Helical minibinder variants against CheD

The target was a probable bacterial chemoreceptor glutamine deamidase, CheD. The binder was a 63-residue minibinder that met it with two helices.

Target sequence: MPQILVKLADMTVSGNPEDLLVVYGLGSTAAVLLYDKETRVGGIAHFMLPSSTSEPRRALEYPAMYADVAIPRLVESCIGKGACRESLTARLAGGSILMGQGISRSISEGNIATARQVLEKLAIPLTAENTGGNHNRAVRMEIATGKTVVRRPDGGWEEMA

Starting binder sequence: MDERFLDRLARRLLRINGFGQEELDEFGSDEDRERAIEYITLVLEFFVIAFYAVRRFLRRRRR

Predicted structure:
């Protein structure tokens, strides 16, 4: 099964059932994983920061860097690949607090809070979360099935509901 | 360090995002390769976020 790496501040959409979308290295950053079980189109955005409003030029260069831009664009990209807007659901992973307090916590919590707010505004159900804590994450999503797994700290993989 | 310098550093770090994928094919096992990608990604994340944090601090002091 070919792996498609979703890089930091990037996004990928696929409708090819042989594809496995992967993100390795979710610390304070987060990923939104969209899937449409009716068309079997899915995508992942790996965003770093909550809001683009104070950095509009950076958001033009790296739109997937910011949750408030990345998530709407991921939705539109899924629709462009044939996904049905009404069948899209979302999962959310990441947002660890690795450096204790301060700006790291603010960014981690902000990424998760903004992702929830954007998904709610877009009326896309958020069906599972694996967020917070003090450990890094990796995620994989199978395009054929929508099956999504998160790597546990012990190295094993656990299915997101 | 001023805001423009931090911005240039963050852009340089983002440009190498994925640079190592072809070089990492030399690691031998898929699991070793995945762990290397994870490490590089987390290092990049740390520095880009750190530069952003310093930039936001400097912008708040200007206001």
């Amino acid at each position: 099964m070919p792996q498609i790496l979703v890089k930091l501040a990037d996004m990928t959409v696929s409708g090819n059932p042989e594809d496995l979308l992967v993100v390795y290295g979710l610390g304070s950053t987060a990923a939104v994983l969209l899937y449409d079980k009716e068309t079997r189109v899915g995508g992942i955005a790996h965003f770093m920061l909550p809001s683009s409003t104070s950095e509009p030029r950076r958001a033009l260069e790296y739109p997937a860097m910011y949750a408030d831009v990345a998530i709407p664009r991921l939705v539109e990209s899924c629709i462009g690949k044939g996904a049905c807007r009404e069948s899209l659901t979302a999962r959310l992973a990441g947002g660890s607090i690795l450096m204790g307090q301060g700006i790291s916590r603010s960014i981690s919590e902000g990424n998760i809070a903004t992702a929830r707010q954007v998904l709610e505004k877009l009326a896309i159900p958020l069906t599972a979360e694996n967020t917070g804590g003090n450990h890094n994450r990796a995620v994989r999503m199978e395009i054929a099935t929508g099956k999504t797994v998160v790597r546990r700290p012990d190295g094993g993989w656990e299915e997101m509901a | 360090m001023d805001e423009r310098f931090l911005d240039r550093l963050a852009r340089r770090l983002l440009r190498i995002n994925g640079f190592g994928q072809e070089e990492l094919d030399e690691f031998g096992s898929d699991e070793d390769r995945e762990r290397a990608i994870e490490y590089i990604t987390l290092v990049l994340e740390f520095f880009v976020i750190a530069f952003y944090a310093v930039r936001r601090f400097l912008r708040r002091r200007r206001r």

The site on CheD included a loop running from Tyr24 to Thr29, hydrophobic side chains such as Leu8, Met48 and Ile107, and charged ones such as Lys7, Glu55, Arg58, Arg140 and Arg151. All structures and outcomes here came from a prediction model, and no binding was measured.

Each variant was built on the working design, the best so far, and compared with it. Mutations were always in the binder; residues with three-letter names are the target's unless marked otherwise.

The first variant changed asparagine 17 to phenylalanine, glutamate 34 to valine and isoleucine 49 to aspartate. The asparagine had hydrogen-bonded to the Leu8 backbone, the glutamate had paired with Arg140, and the isoleucine had rested on Ile107. The predicted effect on binding was unfavorable. No reliable pose emerged. Losing two polar anchors and putting charge on a hydrophobic patch could each have contributed.

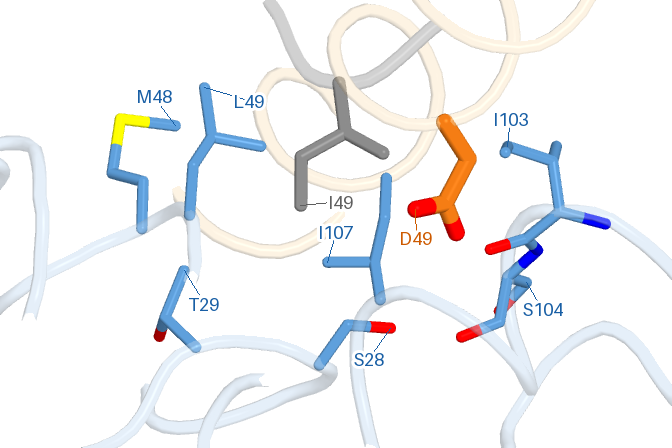
Isoleucine 49 to aspartate, overlaid on the earlier pose near Met48, Ile103 and Ile107, with the old side chain gray, the new one orange and target residues blue. In every panel, a dashed line is a polar contact in that particular model; some don't hold up in repeat predictions, and the text doesn't count them.

The next variant changed arginine 11 to asparagine, alanine 53 to arginine and arginine 56 to lysine. Arginine 11 had formed a salt bridge with Glu61 close to the like-charged Arg58, the alanine had packed against Ile103, and arginine 56 had grazed it. With these mutations, modelled binding was essentially untouched, and they were not kept. The asparagine hydrogen-bonded to Arg58, perhaps offsetting the lost bridge, and the new arginine still lay against Ile103.

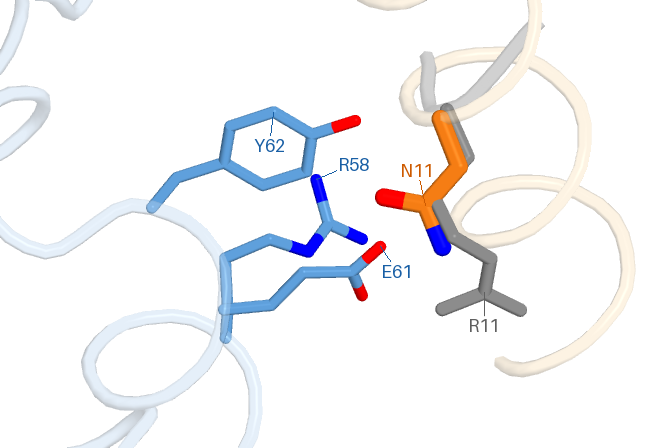
Arginine 11 to asparagine, with Arg58, Glu61 and Tyr62.

Arginine 35 to tryptophan, leucine 42 to proline and glutamate 45 to lysine came together in the second helix. The arginine had lain against Arg151, the leucine against Gly25 and Asn136, and the glutamate had hydrogen-bonded to Thr29 and the backbone of Gly27 and Ser28. This binder was expected to bind far less tightly. It could not be placed with confidence. Proline tends to break helices, and lysine cannot accept hydrogen bonds as a carboxylate does, so either might have been responsible.

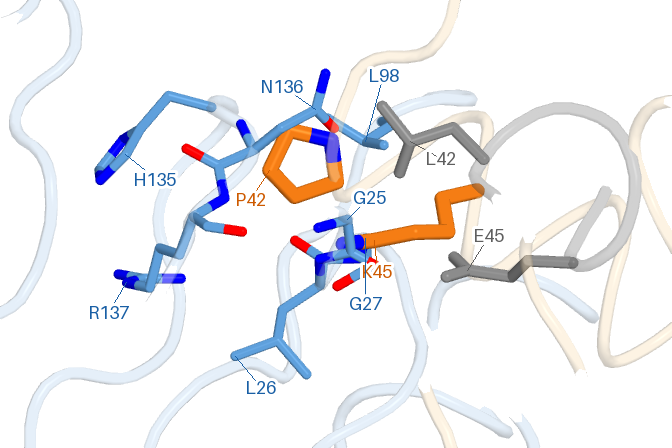
Glutamate 45 to lysine and leucine 42 to proline, overlaid on the earlier pose beside Gly25, Gly27 and Asn136.

Asparagine 17 to serine was tried with glutamate 38 to arginine. The asparagine had held the Leu8 backbone, while the glutamate had touched Tyr24 and paired with Arg151. Predicted affinity worsened. With no dependable pose, the cause was uncertain, but an arginine facing Arg151 would probably be repelled, and serine may have been too short to reach Leu8.

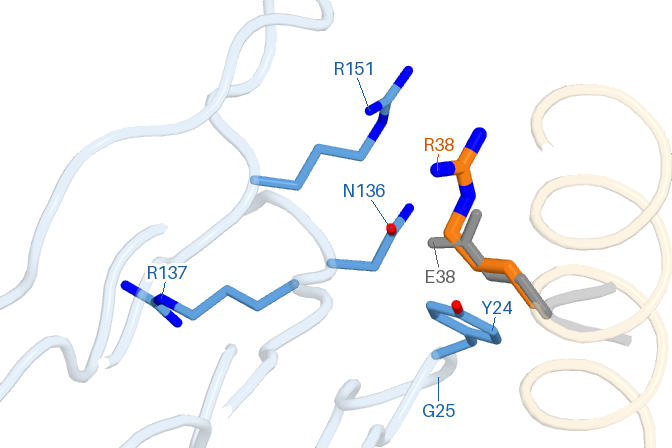
Glutamate 38 to arginine, with Tyr24, Arg137 and Arg151.

In the first helix, glycine 18 to glutamate and glutamine 21 to methionine replaced residues that had only brushed Lys7 and Leu5, respectively. The computed effect was favorable, and this became the working design. The glutamate bonded to Lys7 through backbone and also hydrogen-bonded to Tyr62, while the methionine packed against Leu5 and Lys7. Both seemed to make use of surface that had been barely engaged, and replacing glycine may also have steadied the helix.

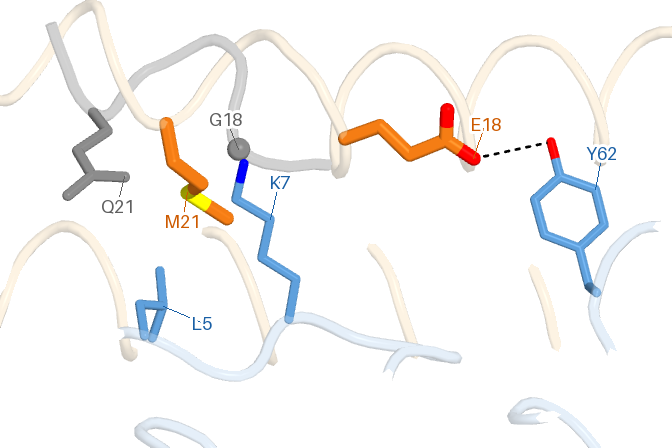
Glutamine 21 to methionine and glycine 18 to glutamate, with Leu5, Lys7 and Tyr62.

Arginine 33 to alanine was paired with glutamate 45 to arginine. Arginine 33 had no lasting contact, whereas the glutamate had bonded to Gly27, Ser28 and Thr29. Binding, as modelled, was severely compromised, and no credible pose remained. Position 45 was the likelier cause, since the loop's backbone NH groups would suit a hydrogen-bond acceptor and arginine is a donor.

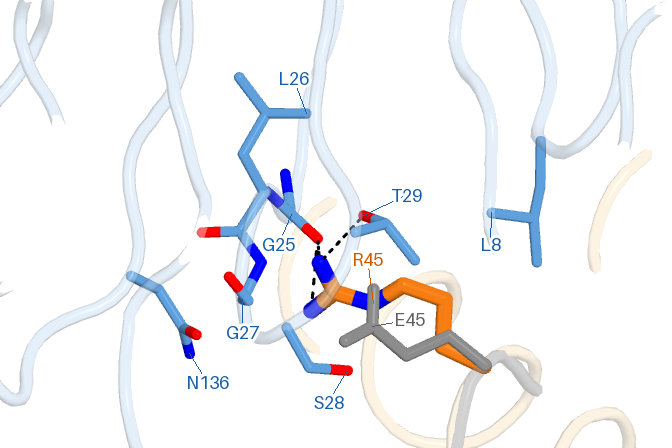
Glutamate 45 to arginine, with Leu8 and the loop from Gly25 to Thr29.

Another variant changed aspartate 7 to methionine, glutamate 18 to tyrosine and glutamate 34 to valine. These acids had engaged Arg58, Lys7 with Tyr62, and Arg140, respectively. It was predicted to bind less tightly. The pose shifted: the methionine settled on Leu8 and Met65, the tyrosine only skimmed Gln3, and the valine touched Tyr24 without a salt bridge. The binder's Asn17 also lost its bond to Leu8. Hydrophobic contact apparently did not replace the polar links that had positioned the helices.

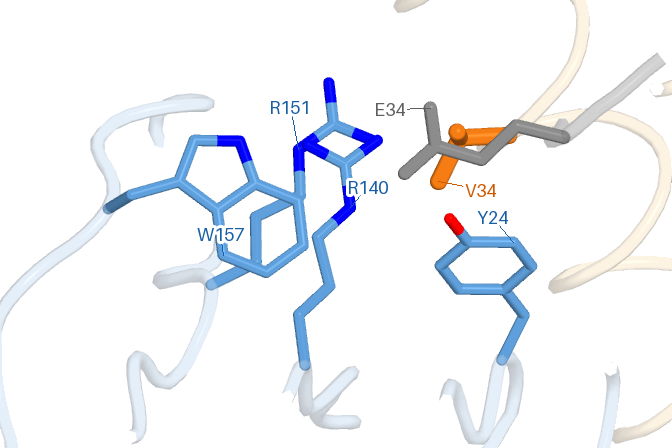
Glutamate 34 to valine, with Tyr24, Arg140 and Arg151.

Glutamate 38 to aspartate, tyrosine 52 to tryptophan and valine 54 to glycine were made together. The glutamate had paired with Arg151, the tyrosine had contacted Leu49, Glu55, Arg58 and Met65, and the valine had no steady partner. Computed affinity declined. The aspartate kept the salt bridge and added hydrogen bonds to Asn136 and the Gly25 backbone, but the tryptophan moved off Leu49 and Glu55 and made no hydrogen bond to Arg58. That change, or a helix loosened by glycine, may have outweighed the gains.

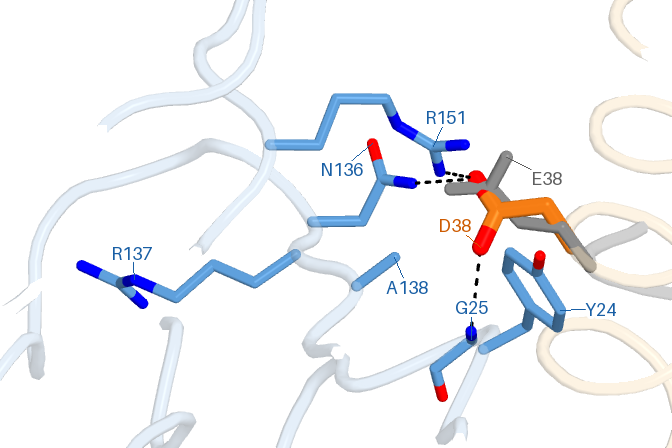
Glutamate 38 to aspartate, with Tyr24, Gly25, Asn136 and Arg151.

Asparagine 17 to glutamine was combined with glutamate 45 to arginine, altering the residues that had bonded to Leu8 and to the Gly27–Thr29 stretch. The predicted effect was strongly unfavorable. The model found no convincing placement. Glutamine preserved the amide, so the charge reversal at the loop was again the stronger suspect.

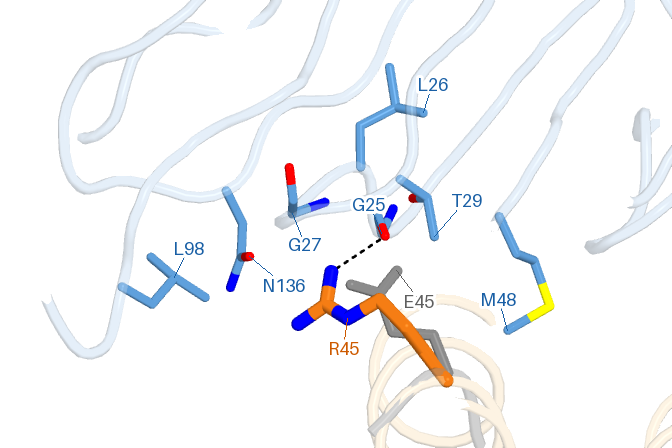
Glutamate 45 to arginine, with Gly27, Thr29, Met48 and Asn136.

Glutamate 22 to arginine and glutamate 34 to leucine replaced the salt-bridge partners of Lys7 and Arg140. With both made, binding would probably be much weaker. No pose could be trusted. Both basic target residues presumably lost a counter-charge, and Lys7 may also have repelled the new arginine.

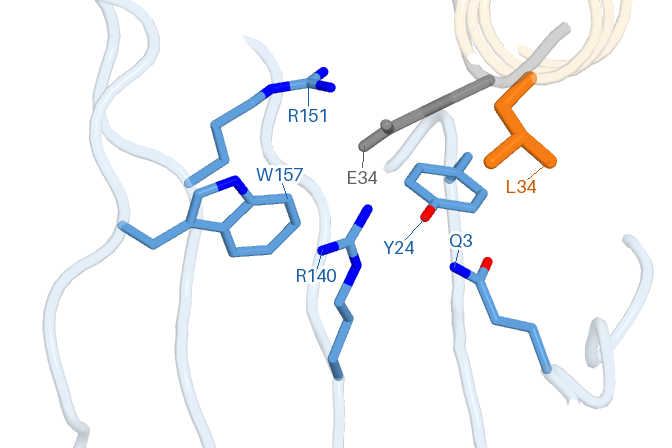
Glutamate 34 to leucine, with Gln3, Tyr24, Arg140 and Arg151.

Glutamate 45 to arginine was then tested with isoleucine 49 to leucine. The glutamate had gripped the loop, and the isoleucine had packed against Ile107. This binder was expected to bind much less tightly, and its position was unresolved. Because leucine is a mild substitution, the result again pointed toward the loss of the carboxylate at position 45.

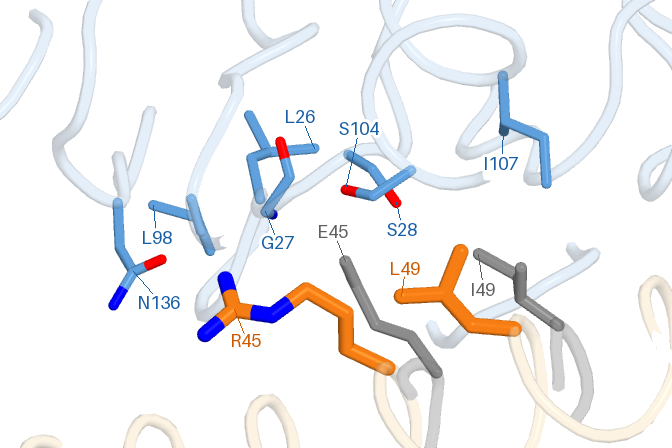
Glutamate 45 to arginine and isoleucine 49 to leucine, overlaid on the earlier pose near Gly27, Ser28 and Ile107.

Aspartate 7 to glutamine came with threonine 41 to aspartate. The old aspartate had paired with Arg58, and the threonine had nestled against Leu8, Tyr24 and Gly25. Predicted affinity fell. The glutamine hydrogen-bonded to Arg58 and Glu61, and the new aspartate to Asn136 and the Gly25 backbone. These bonds seemingly did not repay the lost salt bridge and the lost packing on Leu8 and Tyr24.

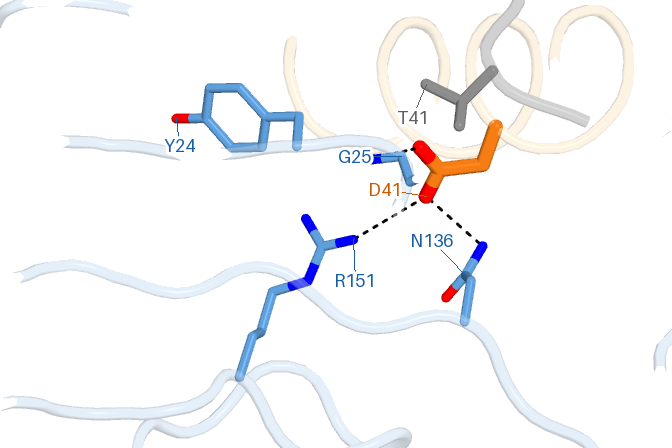
Threonine 41 to aspartate, with the old binder overlaid on the new pose beside Tyr24, Gly25 and Asn136.

The following variant changed aspartate 25 to alanine, glutamate 38 to aspartate and arginine 55 to lysine. Aspartate 25 had no regular contact, the glutamate had paired with Arg151, and the arginine had paired with Glu55 while lying near Arg58. The modelled effect was favorable, and all three were carried forward. The shorter acid kept its bridge and bonded to the Gly25 backbone, the lysine held Glu55 without crowding Arg58, and the alanine made no lasting contact. Less repulsion may have helped. The same aspartate at 38 had appeared in a poorer variant, so it did not guarantee a gain.

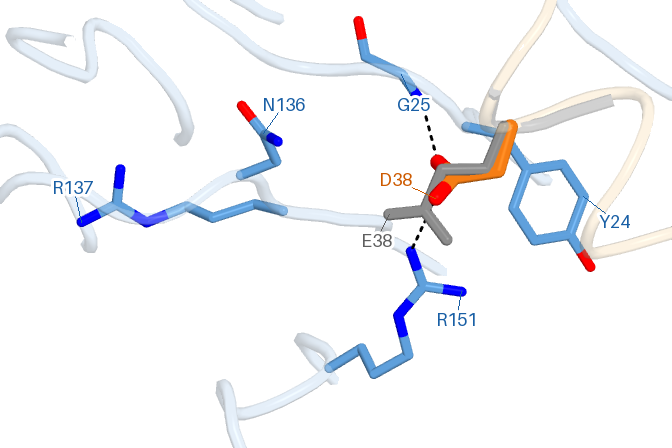
Glutamate 38 to aspartate, with Tyr24, Gly25, Arg137 and Arg151.

Leucine 14 to glutamate and arginine 15 to asparagine altered two neighbors of Tyr62, which the leucine had packed against and the arginine had grazed. Binding was predicted to be badly compromised. The glutamate still touched Tyr62, the asparagine had no stable contact, and the binder's Glu18 lost its hydrogen bond to that tyrosine. Placing a charge against a largely hydrophobic surface was a plausible cost.

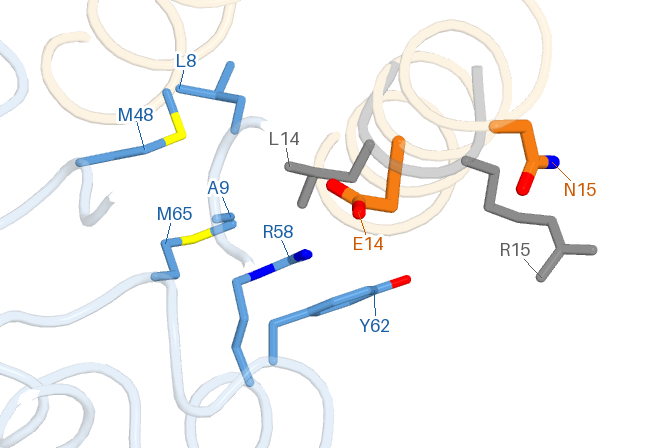
Leucine 14 to glutamate and arginine 15 to asparagine, with Leu8, Arg58, Tyr62 and Met65.

Glutamate 22 to aspartate was joined by arginine 56 to methionine. In the current working design the glutamate had no persistent contact, and the arginine only brushed Ile103. This binder was expected to bind more tightly and became the working design. The aspartate formed a salt bridge with Lys7 and the methionine packed against Ser54, although the binder's Met21 slipped off Lys7. Either new contact could have supplied the gain.

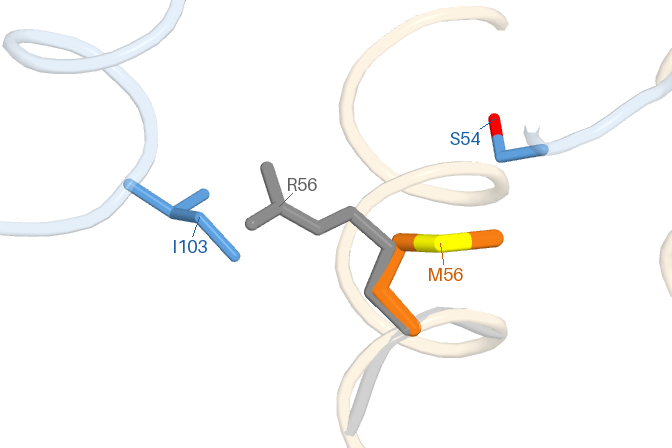
Arginine 56 to methionine, with Ser54 and Ile103.

Asparagine 17 to glycine and glutamate 34 to aspartate shortened the residues that had held Leu8 and Arg140. Computed affinity worsened. The aspartate retained the salt bridge and hydrogen-bonded to Tyr24, but the glycine lost hold of the target, and the binder's Glu18 gave up its bonds to Lys7 and Tyr62. The damage therefore appeared to center on position 17.

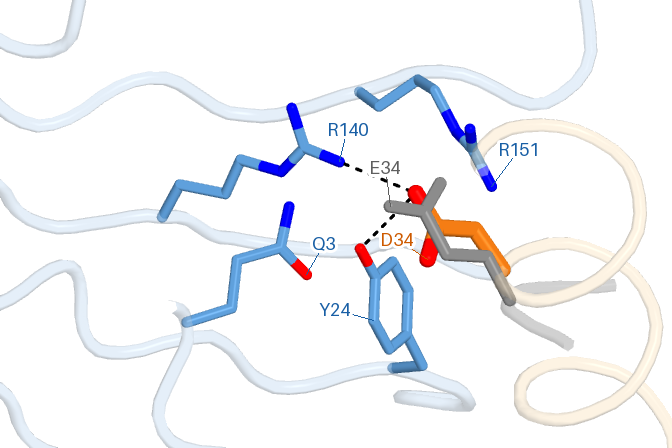
Glutamate 34 to aspartate, with Tyr24, Arg140 and Arg151.

Isoleucine 37 to alanine, leucine 44 to valine and glutamate 45 to arginine made up a further variant. The isoleucine had covered Leu5 and Tyr24, the leucine had skimmed Leu8, and the glutamate had bonded to the loop. The predicted effect was unfavorable. Here the arginine found a pose, bonding to Asn136 and the Gly25 backbone, but the bonds to Gly27, Ser28 and Thr29 were gone. The valine packed against Leu8, the alanine lost Leu5, and the binder's Asn17 released Leu8. The substitute bonds evidently did not make up for these losses.

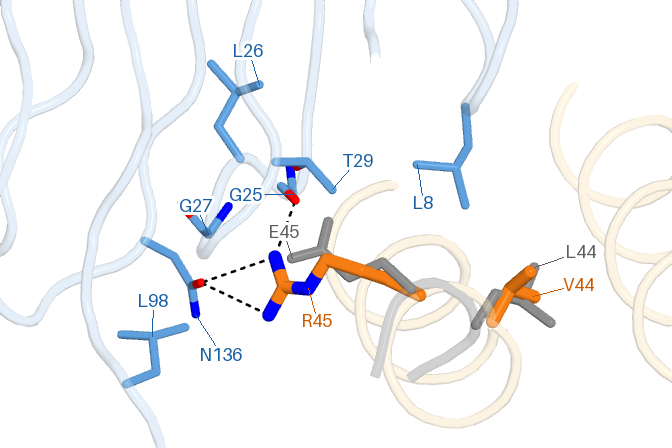
Glutamate 45 to arginine and leucine 44 to valine, with Leu8, Gly25, Thr29 and Asn136.

The best design overall carried seven mutations: glycine 18 to glutamate, glutamine 21 to methionine, glutamate 22 to aspartate, aspartate 25 to alanine, glutamate 38 to aspartate, arginine 55 to lysine and arginine 56 to methionine. It was predicted to bind far better than the start, with a confidently modelled interface.

Final binder sequence: MDERFLDRLARRLLRINEFGMDELAEFGSDEDRERAIDYITLVLEFFVIAFYAVKMFLRRRRR

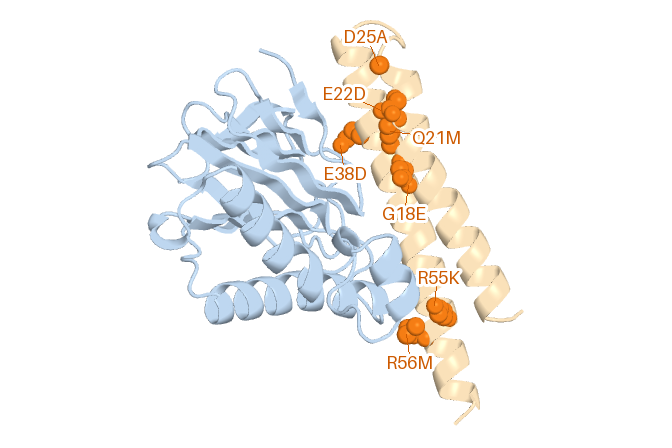
The whole final complex, with the target pale blue, the binder pale orange and side chains that differ from the start as orange spheres.

No mutation was tested alone, so the preferences of single positions were inferences. The predictions most clearly favored the binder's Glu45 against the Gly27–Thr29 loop, followed by its Asn17 on the Leu8 backbone; every variant that replaced either fared worse. They also favored acids at binder positions 7, 22 and 34, facing Arg58, Lys7 and Arg140, an acid at 38 near Gly25 and Arg151, glutamate at 18 reaching Tyr62, and lysine at 55 opposite Glu55.

Around these polar anchors, the predictions favored uncharged packing: the binder's Leu14 on Tyr62 and Met65, its Ile37 and Thr41 on Tyr24, its Ile49 and Tyr52 on Ile107, and its Met56 on Ser54. They argued against positive charge at binder positions 22, 38 and especially 45, against acids at 14, 41 and 49, against a hydrophobic residue at 34, and against proline or glycine substitutions within the helices.